# Side-chain replacements in a nanobody designed against a HIT domain-containing protein

The target is a HIT (histidine triad) domain-containing protein from Actinomycetota, and the sequence used may represent one domain of it. The binding site combines hydrophobic side chains from a helix and nearby strands with loops that offer polar side chains and backbone groups.

Target sequence: MDCIFCKIAAGEIAAKTVAETAKTIAFWDISPQQPVHVLLVPKIHYENIAELSTGSPEHLVDLMQLGTKVAEELSTGSFRFTFNTGVEAGQSVFHVHGHITSTTPKA

The binder is a nanobody (VHH) of 116 residues, with the starting sequence: EVQLVESGGGLVQPGRSLTLSCAASGFTVDRLLMGWYRQAPGKQRELVAAILGDSTDYADSVKGRFTISRDNAKNSIYLQMNSLRPEDTALYYCAAIDMSLDKQYWGQGTQVTVSS

Backbone model:
């Protein structure tokens, strides 16, 4: 498997981890676009959120729960949780990853 | 505009060493996930080595023989390839992944041929 996100999810390449469950890893984006920018990556490989939601609903639920928990801990409670799906929406790495972004970090 | 330019490929004998270079422009190499991939004839492209911040990882087939490194002053990454084998023969590509913008960039590749 040539997938960089699979390697990060497996701990084979170390990211700056925020939180982790048995099914999901959350880590800081190395080039953040906003004061809070965290990536949520399931530890199972599906190419996009639509395929994850069908193929493993339990990984989808875990991903959303961890993502929102992290967003509540790192921000004032206002955030975006975004998934790019497909090349035309800007996806270039075909392993599900969600972006938690917020302009209002918790003090 | 993002550009990645590989160099340092060539023909070498088994057991010898070679250093590949990738000069980057349009971004700084410490702000993206960087890596080396290779593609042998008739095979799929495979990840050889990756660097993210201070963390590195390698394909099992090259672990212990290849080393990826970064030089921020020259805005470049390198692949030191030691104890080269015929099966290392491939076109080697430098790659950069901007996870925040969900973009992937590739160089044109540099050929490494290991033959006796």
């Amino acid at each position: 498997m040539d997938c960089i996100f699979c390697k990060i999810a497996a701990g084979e390449i170390a990211a700056k981890t925020v939180a982790e469950t048995a099914k999901t890893i959350a880590f800081w984006d190395i080039s953040p676009q906003q004061p809070v920018h965290v990536l949520l990556v399931p530890k199972i490989h599906y190419e996009n959120i639509a395929e994850l939601s069908t193929g493993s609903p339990e990984h989808l639920v875990d991903l959303m729960q961890l993502g929102t928990k992290v967003a509540e801990e790192l921000s004032t409670g206002s955030f975006r949780f975004t998934f790019n799906t497909g090349v035309e929406a800007g996806q270039s790495v075909f392993h599900v990853h969600g972006h938690i972004t917020s302009t209002t970090p918790k003090a | 505009e993002v550009q990645l330019v590989e160099s340092g490929g060539g023909l070498v004998q088994p057991g010898r060493s070679l250093t590949l270079s990738c000069a980057a422009s349009g971004f700084t190499v410490d702000r993206l996930l960087m890596g080396w991939y290779r593609q042998a004839p008739g095979k799929q492209r495979e990840l050889v080595a990756a660097i993210l911040g201070d963390s590195t990882d390698y394909a099992d087939s090259v672990k212990g023989r290849f080393t990826i490194s970064r030089d921020n002053a020259k805005n470049s990454i390198y692949l030191q390839m030691n104890s080269l084998r015929p099966e290392d023969t491939a076109l080697y590509y430098c790659a950069a992944i901007d996870m925040s913008l969900d973009k992937q960039y590739w160089g044109q590749g540099t050929q490494v041929t290991v033959s006796s």

Residues are numbered sequentially along each chain, without an antibody numbering scheme. All structures and binding outcomes described here are computed rather than measured. Each trial makes a replacement in the working design, meaning the best design so far, and is compared with it.

## Trial 1: Leu101Ser

Leu101Ser appears inconsequential for predicted binding. In CDR3, Leu101 rests against target Gln33, whereas the smaller serine only grazes target Gly90. Other contacts shift as well, with binder Asp102 gaining a hydrogen bond to target Asn84 but losing some packing. Either the leucine contributes little or these shifts offset its loss. Leu101 is retained.

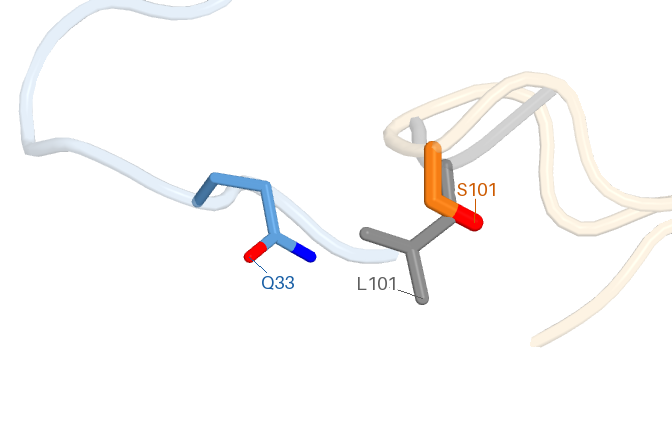
Leu101Ser beside target Gln33, with the old side chain in gray, the new one in orange and target residues in blue. These views use one predicted model apiece and draw its polar contacts as dashes; the text counts only contacts that most of the models share.

## Trial 2: Ile97Leu

Compared with the working design, the Ile97Leu variant is predicted to bind more tightly. This CDR3 side chain exchanges contact with target Ile4 for contact with target Val93. Binder Asp102 gains a hydrogen bond to target Asn84 and packing against target His97, although some CDR3 hydrogen bonds to the backbone of target Ser92 and Val93 disappear. Moving the side-chain branch away from the backbone may let the loop settle more favorably. Leu97 is carried forward.

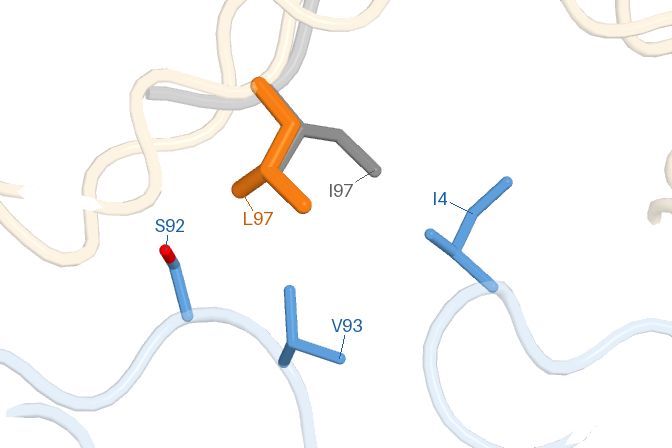
Ile97Leu with target Ile4, Ser92 and Val93.

## Trial 3: Leu33Trp

With Leu33Trp, predicted binding moves sharply downward. Leu33, in CDR1, makes a hydrophobic contact with Ile4 on the target helix. The tryptophan variant cannot be placed reliably on the target, so its contacts are unknown. A plausible inference is that the indole ring is too large for the space leucine occupies. Leu33 stays.

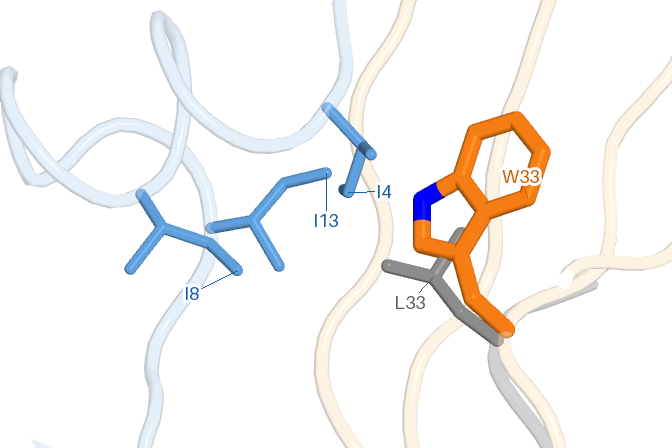
Leu33Trp with target Ile4, Ile8 and Ile13.

## Trial 4: Lys103Asn

The Lys103Asn variant is expected to bind the target less well. Lys103, in CDR3, has only marginal contact with target Ser92, while Asn103 forms a hydrogen bond to that residue through its backbone. The contacts do not explain the decline, and an added hydrogen bond evidently does not guarantee a gain. The working design keeps lysine.

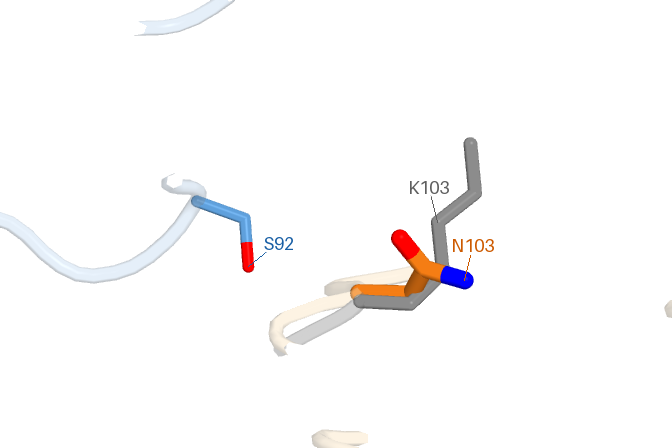
Lys103Asn beside target Ser92.

## Trial 5: Asp102Tyr

Following Asp102Tyr, the nanobody is predicted to bind far less tightly. Asp102 lies at the center of a polar network in CDR3, hydrogen bonding to target Asn84, Ser92 and His97 and lying against target Gln91. No dependable binding arrangement emerges for the variant. A compact carboxylate can accept hydrogen bonds from several directions, a role that a bulky, neutral phenol probably cannot fill. Asp102 is retained.

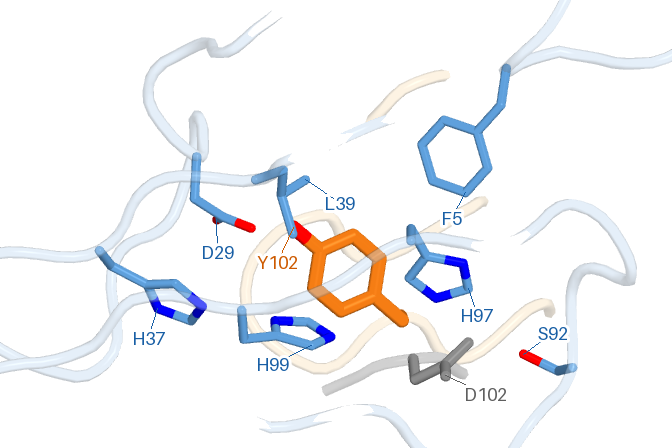
Asp102Tyr, laid onto the earlier design's pose, with target residues including His37, Ser92, His97 and His99.

## Trial 6: Met99Gln

Should Met99Gln be made, recognition of the target is expected to deteriorate greatly. Met99, in CDR3, sits against a hydrophobic cluster of target Phe5, Phe27 and Leu39, whereas the variant's position on the target is uncertain. Glutamine is similar in length to methionine, which points to polarity as the likely problem: its amide would give up water without finding partners among these side chains. Met99 stays.

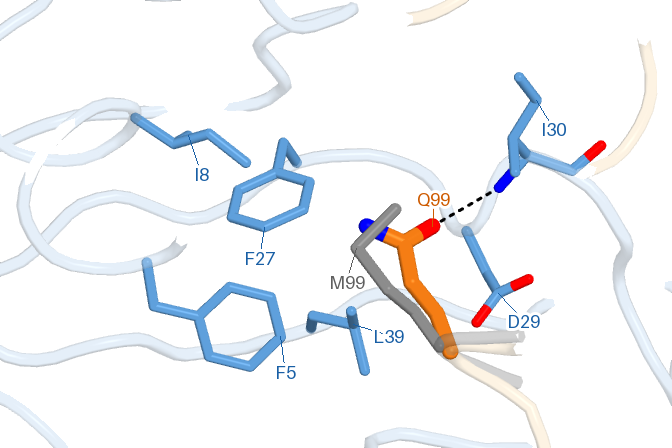
Met99Gln with target residues including Phe5, Phe27 and Leu39.

## Trial 7: Arg31Lys

Arg31Lys appears to make little difference to computed binding. In this working design, the CDR1 arginine only brushes target Ile30 and Ser31, and lysine does the same. Exchanging one long, positively charged side chain for another seems to disturb little at the edge of the interface. Arg31 is kept.

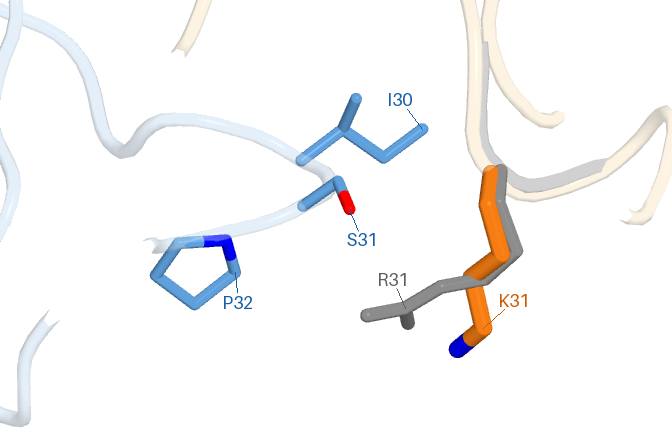
Arg31Lys with target Ile30, Ser31 and Pro32.

## Trial 8: Tyr58Phe

The Tyr58Phe variant and the working design are predicted to bind about equally. Either aromatic residue at this CDR2 position makes only glancing contact with target Lys7. The replacement removes just the hydroxyl group, which apparently has no important role at the interface. Tyr58 remains.

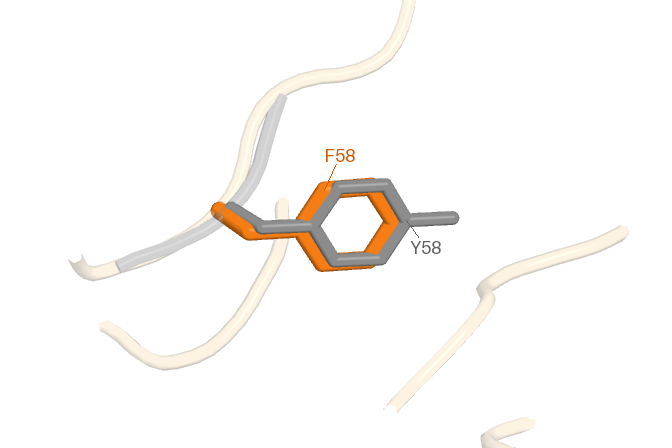
Tyr58Phe, with no target residue near enough to be drawn.

## Trial 9: Leu101Tyr

With Leu101Tyr, predicted binding shows no clear movement in either direction. Tyrosine preserves the packing against target Gln33 and adds a hydrogen bond to it. Among other adjustments, neighboring binder Ser100 loses its own hydrogen bond to target Gln33 and gains one to target Asp29. Together with the serine variant, this suggests that binder position 101 tolerates very different side chains. Leucine is retained.

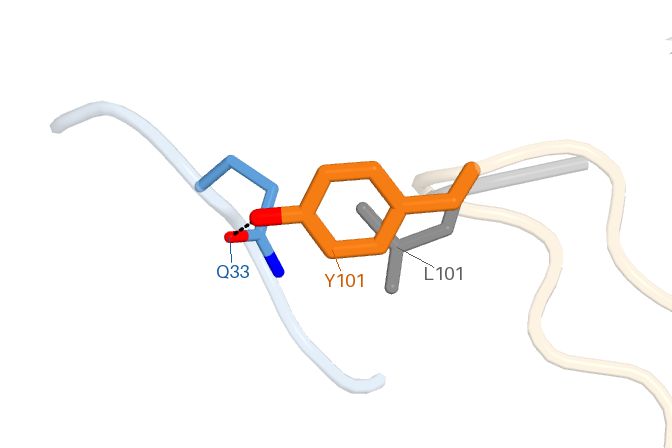
Leu101Tyr beside target Gln33.

## Trial 10: Ser100Asn

The Ser100Asn variant is modelled as binding the target more weakly. In CDR3, the Ser100 hydroxyl hydrogen bonds to target Gln33 and to the backbone of target Ser31. Asparagine gives up these bonds and reaches target His37 instead, while binder Leu101 loses contact with target Gln33. The longer amide seems to fit this polar niche less well than a small hydroxyl. Ser100 stays.

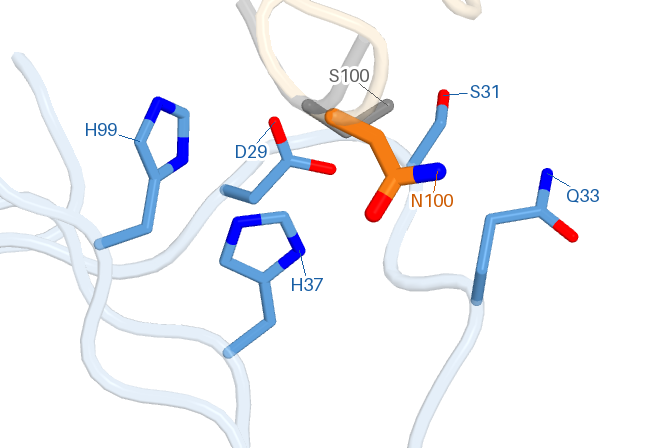
Ser100Asn with target Asp29, Ser31, Gln33, His37 and His99.

## Trial 11: Leu33Arg

Following Leu33Arg, the binder is expected to hold the target much less tightly. The leucine that meets target Ile4 gives way to a long, charged side chain, and the modelled complex is too uncertain to interpret. Burying a charge beside the hydrophobic helix would probably be costly. Since tryptophan also fares poorly, the position seems to need both modest size and nonpolar character. Leu33 is kept.

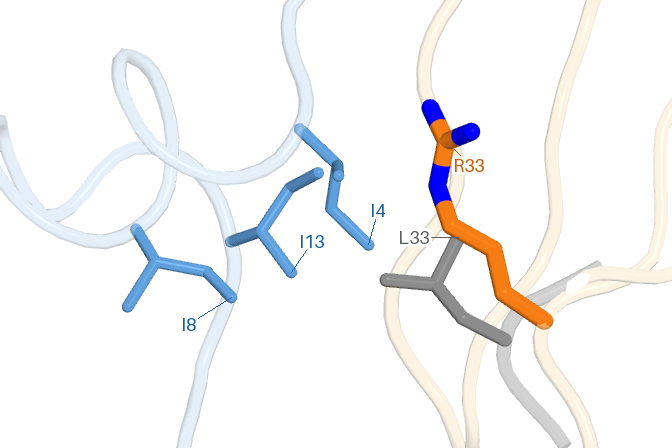
Leu33Arg with target Ile4, Ile8 and Ile13.

## Trial 12: Leu52Met

Should Leu52Met be made, recognition of the target is predicted to improve. Leu52, in CDR2, contacts target Ile13, Ala15 and Ile30, and methionine keeps only the first two. Elsewhere, binder Leu97 takes over from framework Leu47 in touching target Ile4. These contacts do not clearly account for the gain, though a flexible, unbranched side chain may conform better to this nonpolar surface. Met52 enters the working design.

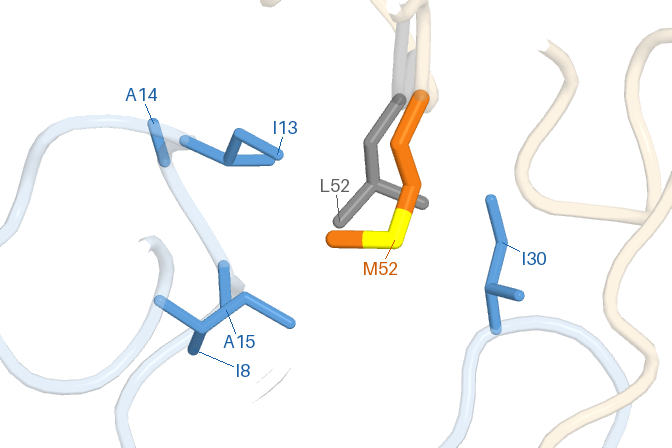
Leu52Met with target Ile8, Ile13, Ala14, Ala15 and Ile30.

## Trial 13: Ser100Thr

Ser100Thr appears detrimental to predicted binding. Threonine keeps the hydrogen bond to the backbone of target Ser31, trades the one to target Gln33 for one to target Asp29, and comes up against target His37. Binder Leu101 again parts from target Gln33, and binder Asp102 loses a hydrogen bond to target Ser92. As with asparagine, extra bulk may unsettle the loop, here even with the hydroxyl preserved. Serine is retained.

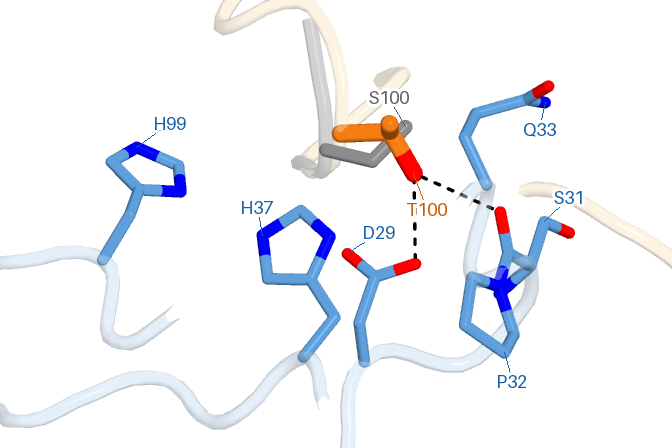
Ser100Thr with target residues including Asp29, Ser31, Gln33 and His37.

## Trial 14: Arg31Lys

Set against the working design, which now carries Met52, the Arg31Lys variant has about the same computed affinity. In this background Arg31 touches target Ser31 and hydrogen bonds to it, whereas lysine only skims target Ile30 and Ser31. The lost bond seems to be worth little, perhaps because water readily substitutes for it. Arg31 remains.

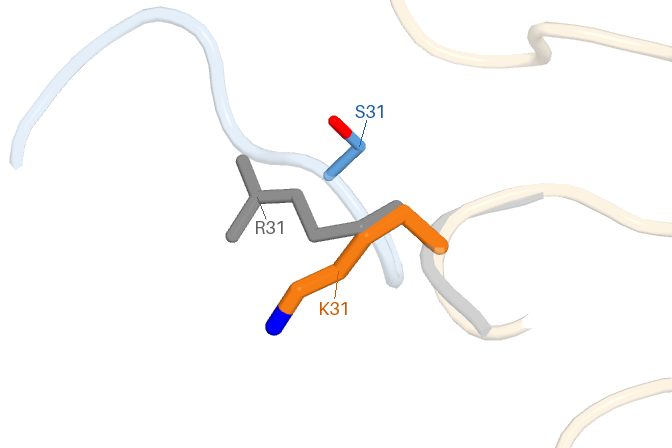
Arg31Lys beside target Ser31.

## Trial 15: Gly53Leu

With Gly53Leu, predicted binding moves upward. Lacking a side chain, Gly53 in CDR2 scarcely reaches target Ile30. Leucine lies against both Ile30 and Lys16 of the target, and neighboring binder Met52 also gains contact with target Ile30. The benefit probably comes from covering more nonpolar surface, which can include the hydrocarbon portion of a lysine. Leu53 is carried forward.

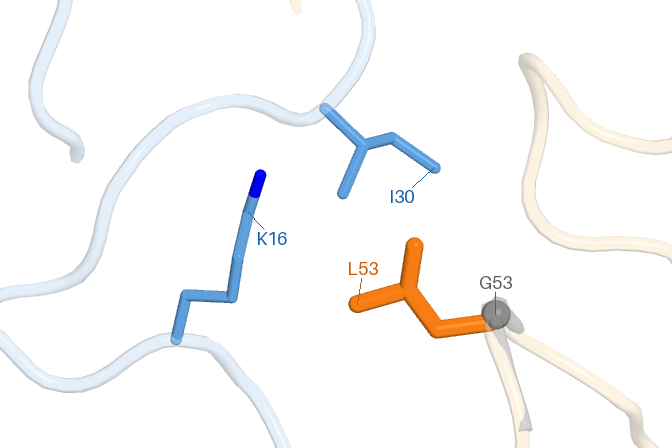
Gly53Leu with target Lys16 and Ile30.

## Trial 16: Ser55Gln

The Ser55Gln variant is predicted to bind the target far worse. Ser55, in CDR2, fits against target Ile13 and Ala14 and hydrogen bonds to the latter's backbone. Glutamine retains only the packing against target Ala14. Its side chain is probably too long to place a polar group where the target backbone can use it. Ser55 stays.

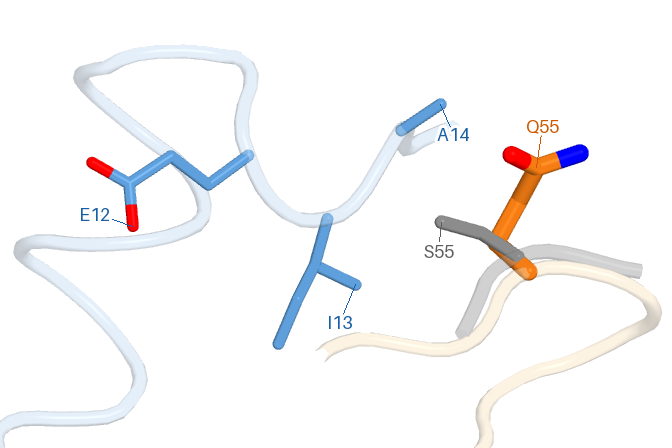
Ser55Gln with target Glu12, Ile13 and Ala14.

## Trial 17: Asp57Tyr

Following Asp57Tyr, the nanobody is expected to bind about as tightly as the working design. Asp57, in CDR2, forms a salt bridge with target Lys7 but also sits near the negative charge of target Glu12. Tyrosine hydrogen bonds to and rests against that lysine, while keeping contact with target Glu12 and Ile13. The new contacts and relief of repulsion may balance the lost salt bridge. Asp57 is retained.

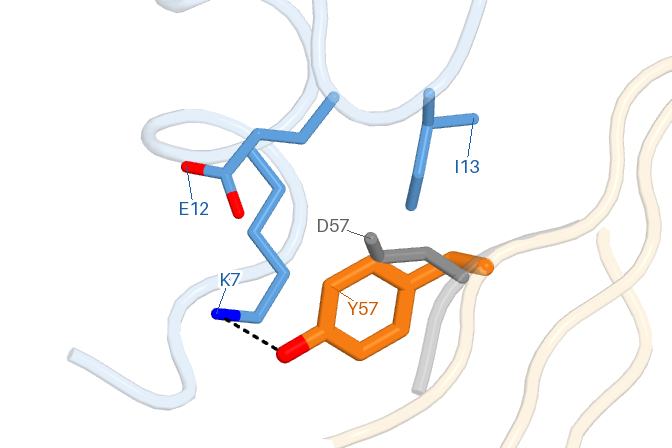
Asp57Tyr with target Lys7, Glu12 and Ile13.

## Final design: Leu52Met + Gly53Leu + Ile97Leu

The best design overall carries Leu52Met + Gly53Leu + Ile97Leu. Its predicted binding is far better than that of the starting design, and its interface is modelled with confidence.

Final sequence: EVQLVESGGGLVQPGRSLTLSCAASGFTVDRLLMGWYRQAPGKQRELVAAIMLDSTDYADSVKGRFTISRDNAKNSIYLQMNSLRPEDTALYYCAALDMSLDKQYWGQGTQVTVSS

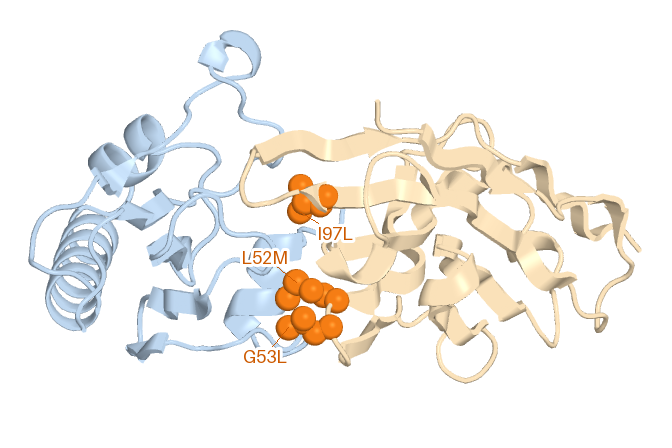
The whole final complex, with the target in pale blue, the binder in pale orange and the side chains that differ from the start as orange spheres.

## What this target wants from a binder

The predictions favor medium-sized hydrophobic side chains across the nonpolar part of the site. Binder Leu33 meets target Ile4, binder Leu97 spans target Ile4 and Val93, and binder Met99 covers target Phe5, Phe27 and Leu39. In CDR2, Met52 and Leu53 extend this coverage over target Ile13, Ala15, Lys16 and Ile30.

At the polar contacts, the predictions favor short hydrogen-bonding side chains: binder Ser55 for the backbone of target Ala14, binder Ser100 for target Ser31 and Gln33, and binder Asp102 for target Asn84, Ser92 and His97. Binder positions 31, 57, 58 and 101 tolerate the replacements tried but gain nothing clear from them.

The binder replacements to avoid, according to the predictions, are a bulky or charged residue at position 33, a polar amide at 99, and larger side chains at 55, 100 and 102. Lysine is also preferred to asparagine at 103, for reasons the contacts do not reveal.